Scientist: The target is a bacterial DUF5666 domain-containing protein: MKYLIAIVCVVFMWSAPSYAQHAHGGEKGPNGGPMEDVAGIDAELMTSGNKITINVFDPKTTKPVATKNFTAAVMIASGSTRETVTLAPQGDNSLQGDAKSPVTAGATITLTIKTADGQSGQAKFKK

The starting binder is a nanobody, numbered sequentially rather than by an antibody scheme: QVQLVESGGGLVQPGGSLRLSCAASGFRMKYFTMNWVRQPPGKGLEWVSGISPVTGTTTYADSVEGRFTIIRDNDKKMVYLQMTSLKTEDTAVYYCAKDKHYFDEVSRDPDGLESEGQGTQVTVSS

Predicted complex (target, then binder):
Amino acid sequence: MKYLIAIVCVVFMWSAPSYAQHAHGGEKGPNGGPMEDVAGIDAELMTSGNKITINVFDPKTTKPVATKNFTAAVMIASGSTRETVTLAPQGDNSLQGDAKSPVTAGATITLTIKTADGQSGQAKFKK
Amino acid sequence: QVQLVESGGGLVQPGGSLRLSCAASGFRMKYFTMNWVRQPPGKGLEWVSGISPVTGTTTYADSVEGRFTIIRDNDKKMVYLQMTSLKTEDTAVYYCAKDKHYFDEVSRDPDGLESEGQGTQVTVSS
Repeated sequence: MKYLIAIVCVVFMWSAPSYAQHAHGGEKGPNGGPMEDVAGIDAELMTSGNKITINVFDPKTTKPVATKNFTAAVMIASGSTRETVTLAPQGDNSLQGDAKSPVTAGATITLTIKTADGQSGQAKFKK
Repeated sequence: QVQLVESGGGLVQPGGSLRLSCAASGFRMKYFTMNWVRQPPGKGLEWVSGISPVTGTTTYADSVEGRFTIIRDNDKKMVYLQMTSLKTEDTAVYYCAKDKHYFDEVSRDPDGLESEGQGTQVTVSS
């Protein structure tokens, strides 16, 4: 698209060296993070330094889902290092926790989640 | 990466009909307002139509209302523009665009939209 060349340049930036691609696993969700279906909801992973956030959406309505009574944890696997981080409700539709160290590119993050109505499941993301 | 691929353009006579298609990939289309914009010869981009992700609310530029219909298919990740009663002033390159940010509201501002496609040429001429 000629009018949005700057956004097209982001795409071309990633295509110039195929080996500079991001470690994202799924298709991008509403906040730009990778998104996976799990336990009857859509879970979007965001990481910032040590902070891990799961944003939760209803896959049919695309609306945020209240996470007040959810339970969740992630297991972060980076090389031989493994860390489990419990996620607590944050804001209206998020689950959040802090790792001991920044989450590095290439890490595998396995979410285990149980929804307020008791559905549970696991999803894997790659940073 | 966001990709939007337009097709279905062509040469038609005034009063004719045409259906444009847009294939989306790299993002979960169901979360975003999807739009058509166009660029007439020698002019800037004009917003044509939009369709919201949650309510499915459609809106149209005054110049196309009643003649064009925007349709989304979230399962197939497709957006369509059904054009009828085409006029010579509808001649343009048509682009599919998503809103840059998630919200359940149609923006009429091309600057708030994101597109990567080459567009598809529609020429209405006798």

Colleague: The structures and binding effects, however plausible, are computed predictions, not measurements.

Scientist: The first step puts proline in place of the binder's Gly26, serine in place of Phe32, lysine in place of Leu113 and arginine in place of Ser115. Gly26 hydrogen-bonds to target Lys28, backbone to backbone, and Phe32 grazes target Gly29 and Pro30. Does affinity improve?

Colleague: No, predicted affinity falls sharply, and no reliable pose emerges. Proline lacks an amide hydrogen and restricts the backbone, so it may disrupt that pairing, though the other substitutions could contribute.

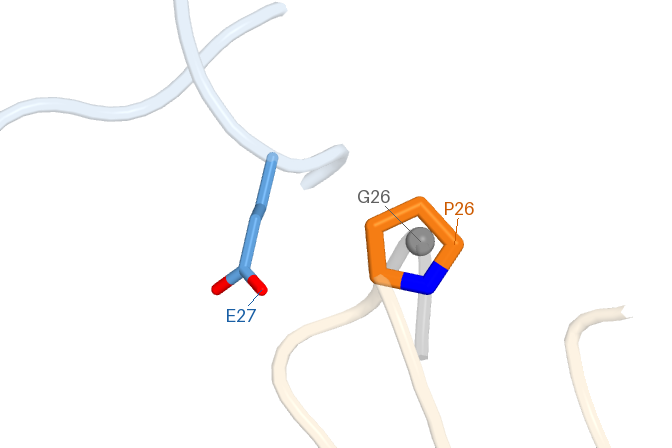
Proline in place of Gly26, overlaid on the parent's pose near target Glu27, with the old residue gray, the new orange and the target blue. The close-ups each come from a single predicted structure, whose polar contacts are dashed; the discussion ignores those that don't recur across predictions.

Scientist: Consider proline in place of Tyr31 and aspartate in place of Leu113, again on the starting design. Tyr31 rests against target Pro30, Met35, Asp42, Phe57 and Thr62, and hydrogen-bonds to Asp42. Does this raise, lower or preserve binding?

Colleague: It greatly lowers predicted binding, leaving the binder's placement uncertain. Since Leu113 has no lasting contact, losing the well-packed tyrosine is the likelier cause.

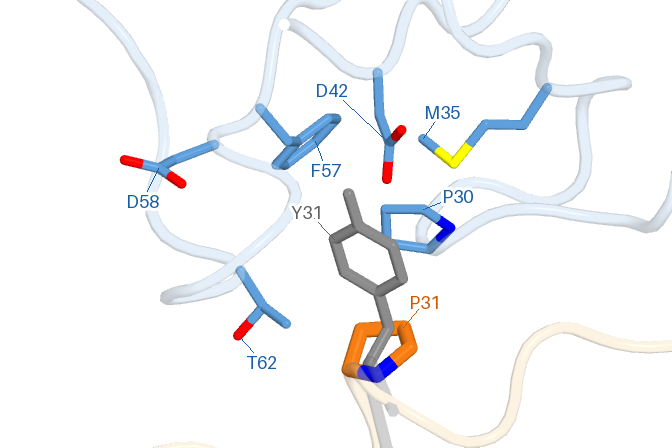
Proline in place of Tyr31, overlaid on the parent's pose among target Pro30, Met35, Asp42 and Phe57.

Scientist: Predict the outcome of histidine in place of Arg28 and isoleucine in place of Ser115. Arg28 forms salt bridges with target Glu27, Asp37 and Asp42, lies against Met35, and bonds to the backbones of Lys28 and Met35.

Colleague: Complex formation is predicted to be disfavoured, with no dependable pose. Histidine is shorter and mostly neutral, so it probably cannot span that acidic patch.

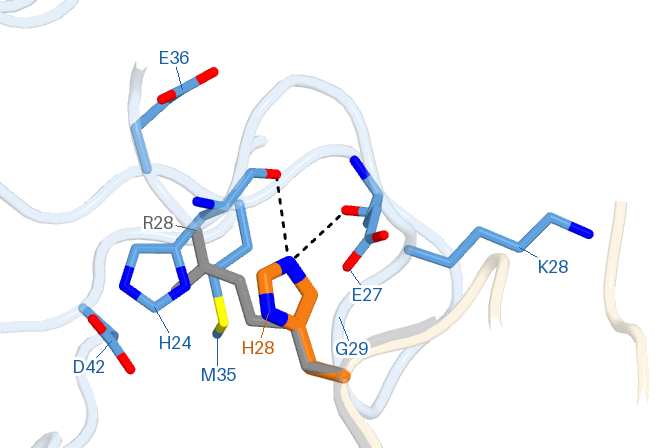
Histidine in place of Arg28, near target Glu27, Met35 and Asp42.

Scientist: Is there an affinity gain from glycine in place of that same Arg28, with glutamate in place of Asp111, which has no stable contact?

Colleague: No, modelled affinity drops steeply, and the pose is unresolved. Glycine removes the side chain and loosens the backbone, both plausible costs here.

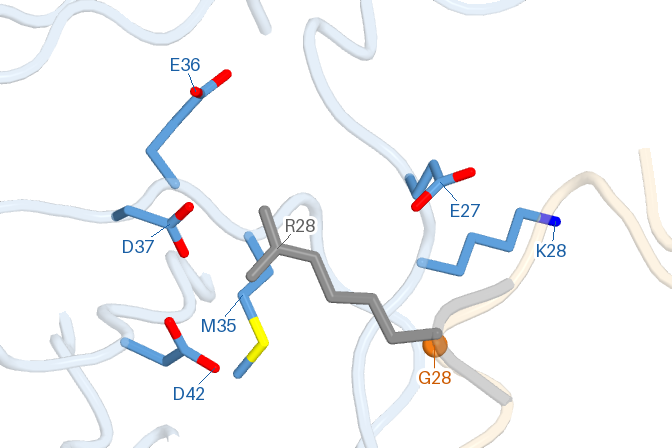
Glycine in place of Arg28, overlaid on the parent's pose near target Glu27, Asp37 and Asp42.

Scientist: Consider isoleucine in place of Tyr31, the ring beside target Met35 and Phe57, with aspartate in place of Glu114, outside the interface. What happens to binding?

Colleague: It is predicted to be much weaker, with no trustworthy pose. Hydrophobicity alone seems insufficient: isoleucine has neither the flat ring nor the hydroxyl that reaches target Asp42.

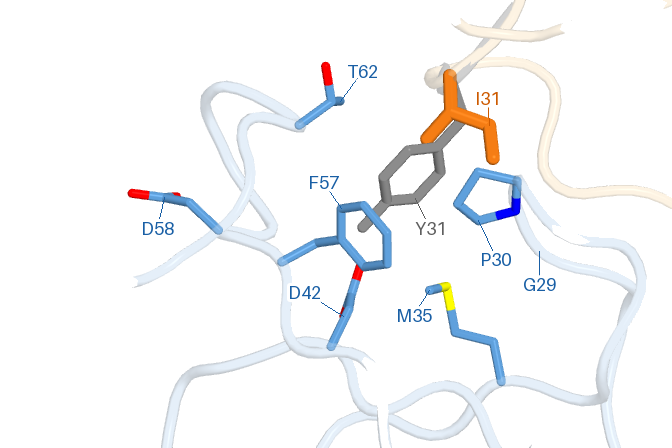
Isoleucine in place of Tyr31, overlaid on the parent's pose among target Pro30, Met35, Asp42 and Phe57.

Scientist: What do you expect from threonine in place of Val54, which leans on target Lys63, and glutamine in place of Asp111?

Colleague: Complex formation is predicted to be about the same, so the starting design remains the parent. Thr54 hydrogen-bonds to target Thr62, but the pose shifts and binder Tyr102 loses its bond to that residue's backbone. The changes may cancel.

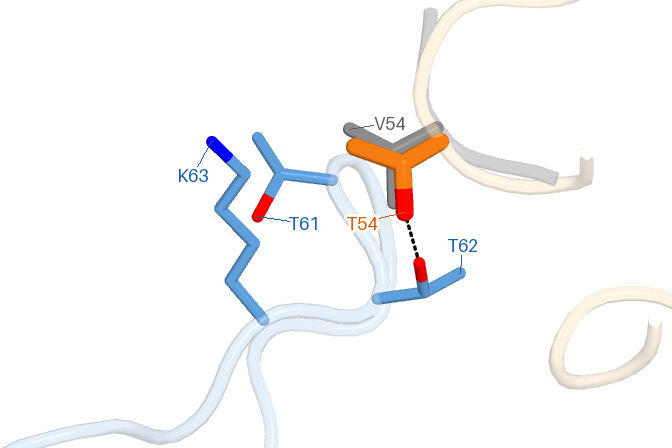
Threonine in place of Val54, beside target Thr61, Thr62 and Lys63.

Scientist: Next comes tryptophan in place of the salt-bridging Arg28, and arginine in place of Pro53, which has no persistent contact. Are these gain-of-affinity substitutions?

Colleague: Yes, together they improve predicted affinity, and this becomes the parent. Trp28 gives up the salt bridges but keeps the backbone bond to target Lys28 and spreads across Glu27, Met35, Glu36, Asp37 and Asp42. Arg53 hydrogen-bonds to target Thr62, including its backbone, and in the shifted pose binder Tyr102 meets target Phe57. Broad packing and new bonds may both help.

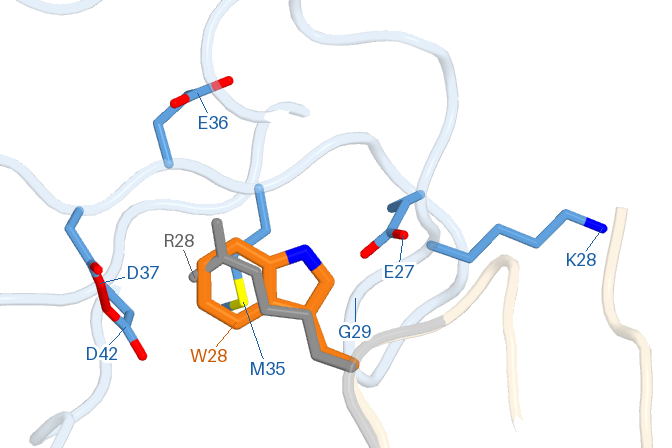
Tryptophan in place of Arg28 near target Glu27, Met35 and Glu36, with the old binder overlaid on the new pose.

Scientist: Consider alanine in place of that broadly packed Trp28, and isoleucine in place of the noncontacting Ser107. Does binding rise, fall or hold?

Colleague: It falls in the prediction. The pose moves, and Ala28 retains only the backbone bond to target Lys28. Ile107 stays clear of the target, which suggests that the large ring's packing matters.

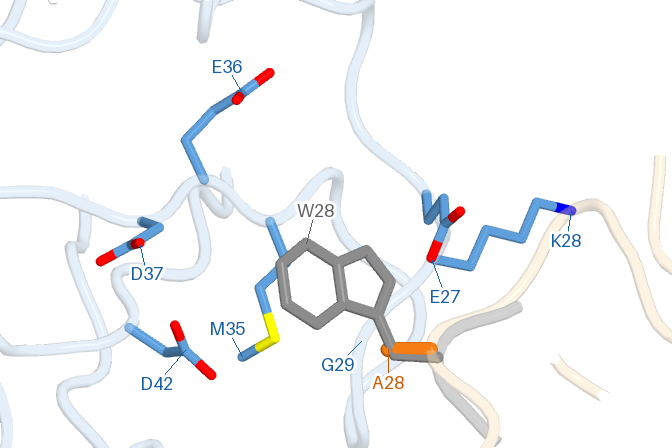
Alanine in place of Trp28, near target Glu27, Lys28 and Met35.

Scientist: Predict the outcome of lysine in place of Phe32, tryptophan in place of Val54, isoleucine in place of Tyr102 and leucine in place of Ser115. In this parent, Phe32 covers target Gly29 and Pro30, Val54 skims target residues 61 to 63, and Tyr102 meets target Pro30 and Phe57.

Colleague: The complex is predicted to be less favoured. Trp54 bonds to target Thr62 and contacts Lys63, but the binder shifts and its Arg53 loses a bond to Thr62. Lys32 hardly reaches target Pro30, while Ile102 keeps Pro30 and trades target Phe57 for Asn31. Losing the aromatic rings around Pro30 may outweigh any gain.

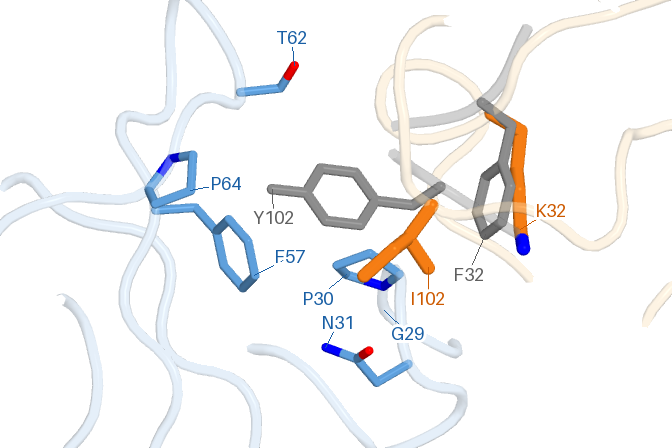
Isoleucine in place of Tyr102 and lysine in place of Phe32, near target Pro30, Asn31 and Phe57.

Scientist: Does affinity improve with arginine in place of Lys30 and tyrosine in place of Glu114? Lys30 forms a salt bridge with target Asp42, bonds to the Pro59 backbone and touches Thr62.

Colleague: No, computed affinity declines. Arg30 keeps those interactions in a shifted pose and adds a salt bridge to target Asp37, while Tyr114 makes no lasting contact. The contacts do not explain the loss.

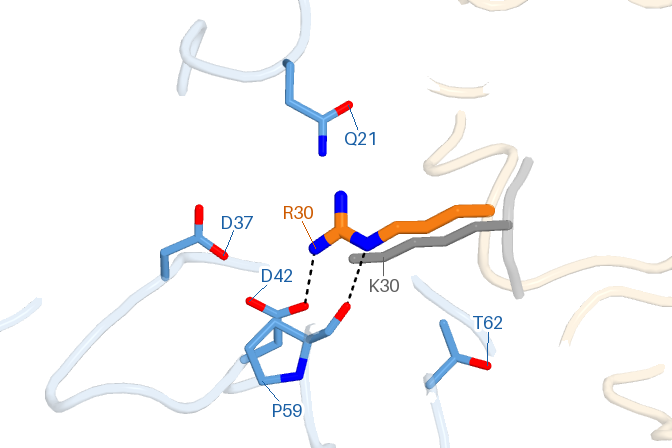
Arginine in place of Lys30, near target Asp37, Asp42, Pro59 and Thr62.

Scientist: Consider glutamate in place of Thr55 and serine in place of Phe103. Neither old residue consistently touches the target. Is binding raised, lowered or preserved?

Colleague: Predicted binding is raised, and both substitutions carry forward. The pose changes, but neither new residue engages the target, so any explanation is indirect, perhaps through the shape of the binder's loops.

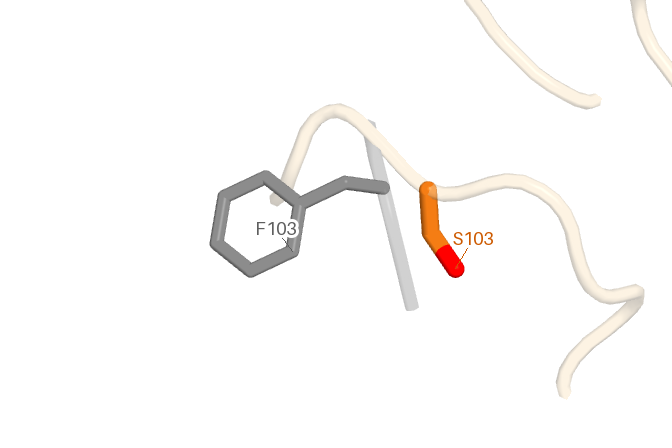
Serine in place of Phe103, with no target residue close enough to draw.

Scientist: Predict the effect of serine in place of Thr33, leucine in place of Val54, tyrosine in place of Glu105 and aspartate in place of Gly112. Only Val54 reaches the target, brushing Thr61 and Thr62.

Colleague: Complex formation is predicted to be favoured, making this the new parent. The pose adjusts, and Leu54 settles against both target threonines. Its extra length may close a gap, although the other substitutions, still without stable contacts, could share the credit.

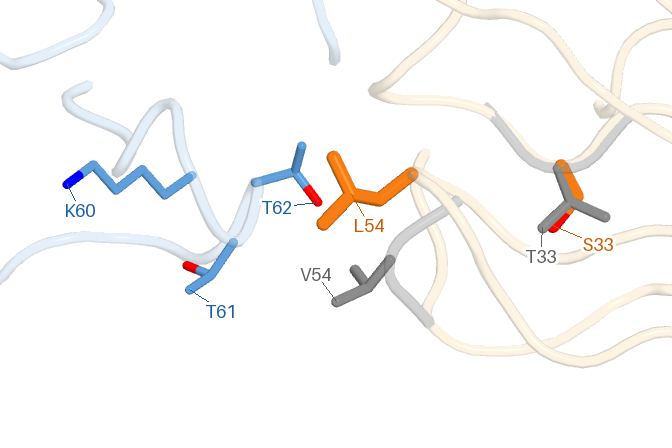
Leucine in place of Val54 and serine in place of Thr33 near target Lys60, Thr61 and Thr62, with the old binder overlaid on the new pose.

Scientist: Is there a gain from phenylalanine in place of both Gly26 and Tyr102? Gly26 pairs with target Lys28, while Tyr102 lies against target Pro30 and Phe57 and bonds to the Thr62 backbone.

Colleague: No, expected affinity is reduced. Phe26 keeps the pairing and Phe102 the packing, but the bond to Thr62 disappears with the hydroxyl. The pose shifts, and binder Arg53 loses its bond to the target's Thr61 backbone. A looser hold on that loop is plausible, though bulk at binder position 26 may also cost something.

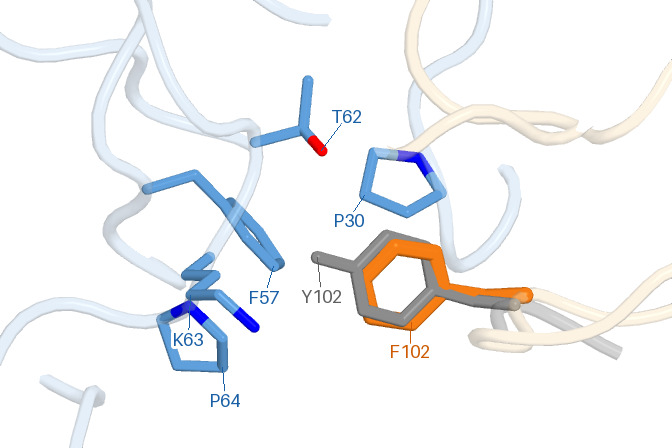
Phenylalanine in place of Tyr102, near target Pro30, Phe57 and Thr62.

Scientist: Consider arginine back in place of Trp28, with asparagine in place of Arg53. Trp28 now covers target Glu27, Met35, Glu36 and Asp42, and Arg53 bonds to the backbones of target Thr61 and Thr62. Which way does binding go?

Colleague: Down, in the prediction. Arg28 recovers its salt bridges, and Asn53 bonds to target Thr62 but misses the backbone. Reduced packing, shorter reach or both may be responsible.

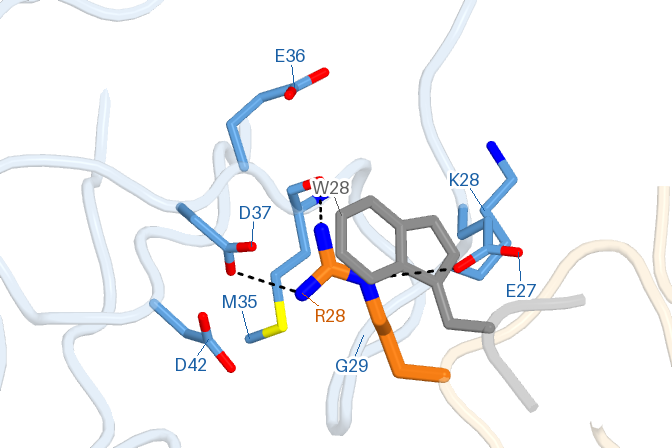
Arginine in place of Trp28, near target Glu27, Met35, Asp37 and Asp42.

Scientist: Predict the outcome of leucine in place of Trp28 and glutamine in place of Tyr31. Both rings contact target Met35 and Asp42.

Colleague: Complex formation is predicted to be strongly disfavoured, and no convincing pose remains. The smaller side chains probably cannot replace the rings' packing, though this step cannot separate their effects.

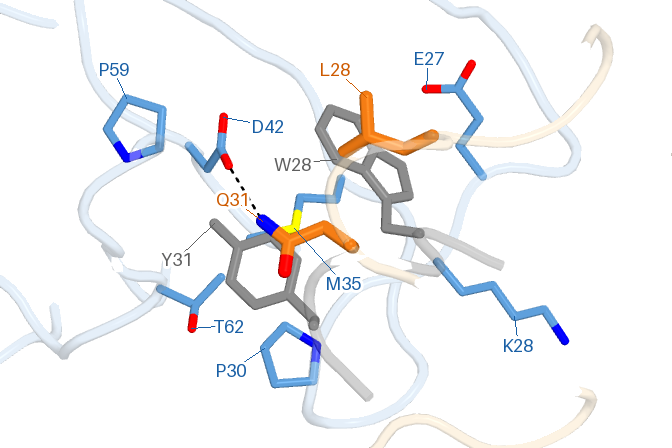
Leucine in place of Trp28 and glutamine in place of Tyr31, near target Glu27, Pro30, Met35 and Asp42.

Scientist: Take tyrosine in place of both Gly26 and Phe32, valine in place of Tyr102 and aspartate in place of Glu114. Gly26 pairs with target Lys28, and both old rings rest on target Pro30. Does affinity improve?

Colleague: No, predicted affinity is far lower. Tyr26 loses the backbone bond, Tyr32 only grazes the target, and Val102 keeps just Pro30. Binder Phe27 also leaves target Lys28, and Arg53 loses its bonds to the target backbone. Both sides of the interface appear to loosen.

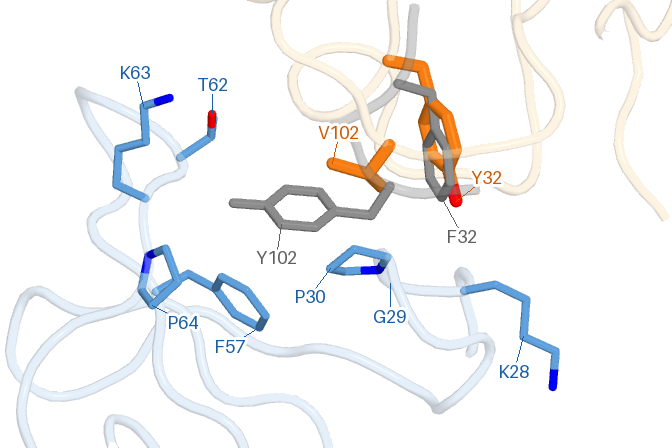
Valine in place of Tyr102 and tyrosine in place of Phe32, near target Gly29, Pro30, Phe57 and Thr62.

Scientist: Which design is best overall?

Colleague: The one carrying Trp28, Ser33, Arg53, Leu54, Glu55, Ser103, Tyr105 and Asp112. It is predicted to bind far better than the start, with a confidently modelled interface: QVQLVESGGGLVQPGGSLRLSCAASGFWMKYFSMNWVRQPPGKGLEWVSGISRLEGTTTYADSVEGRFTIIRDNDKKMVYLQMTSLKTEDTAVYYCAKDKHYSDYVSRDPDDLESEGQGTQVTVSS

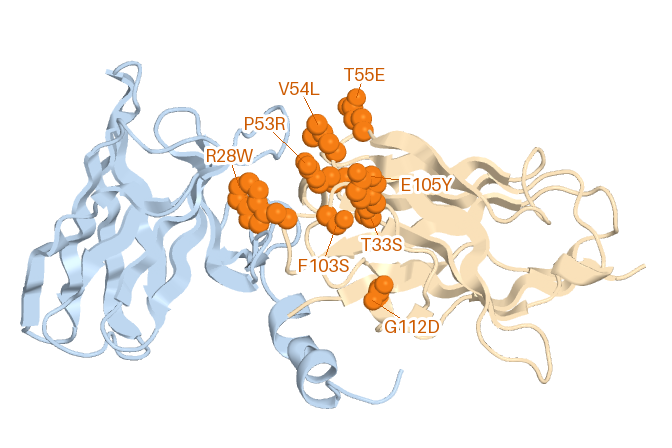
The final complex, with the target pale blue, the binder pale orange and side chains that differ from the start as orange spheres.

Scientist: So what does this target want from a binder?

Colleague: The predictions favour aromatic packing supported by hydrogen bonds. Along the target's strands, binder Gly26 and Trp28 pair with the Lys28 backbone, Phe27 rests against that lysine, and the tryptophan covers target Met35 and its acidic neighbours. Binder Lys30 and Lys77 supply positive charges for target Asp42 and Glu27, respectively.

Around target Pro30, they favour the binder's Tyr31, Phe32 and Tyr102, with the tyrosines also bonding to target Asp42 and Thr62. At the target's Thr61 and Thr62 loop, they favour a long hydrogen-bond donor, Arg53, beside a hydrophobic Leu54.

They argue against shrinking binder position 28, replacing Tyr31 or Tyr102, putting proline or a bulky ring at position 26, and assuming that an extra salt bridge helps. Since every step combines substitutions, these preferences for individual positions remain inferences.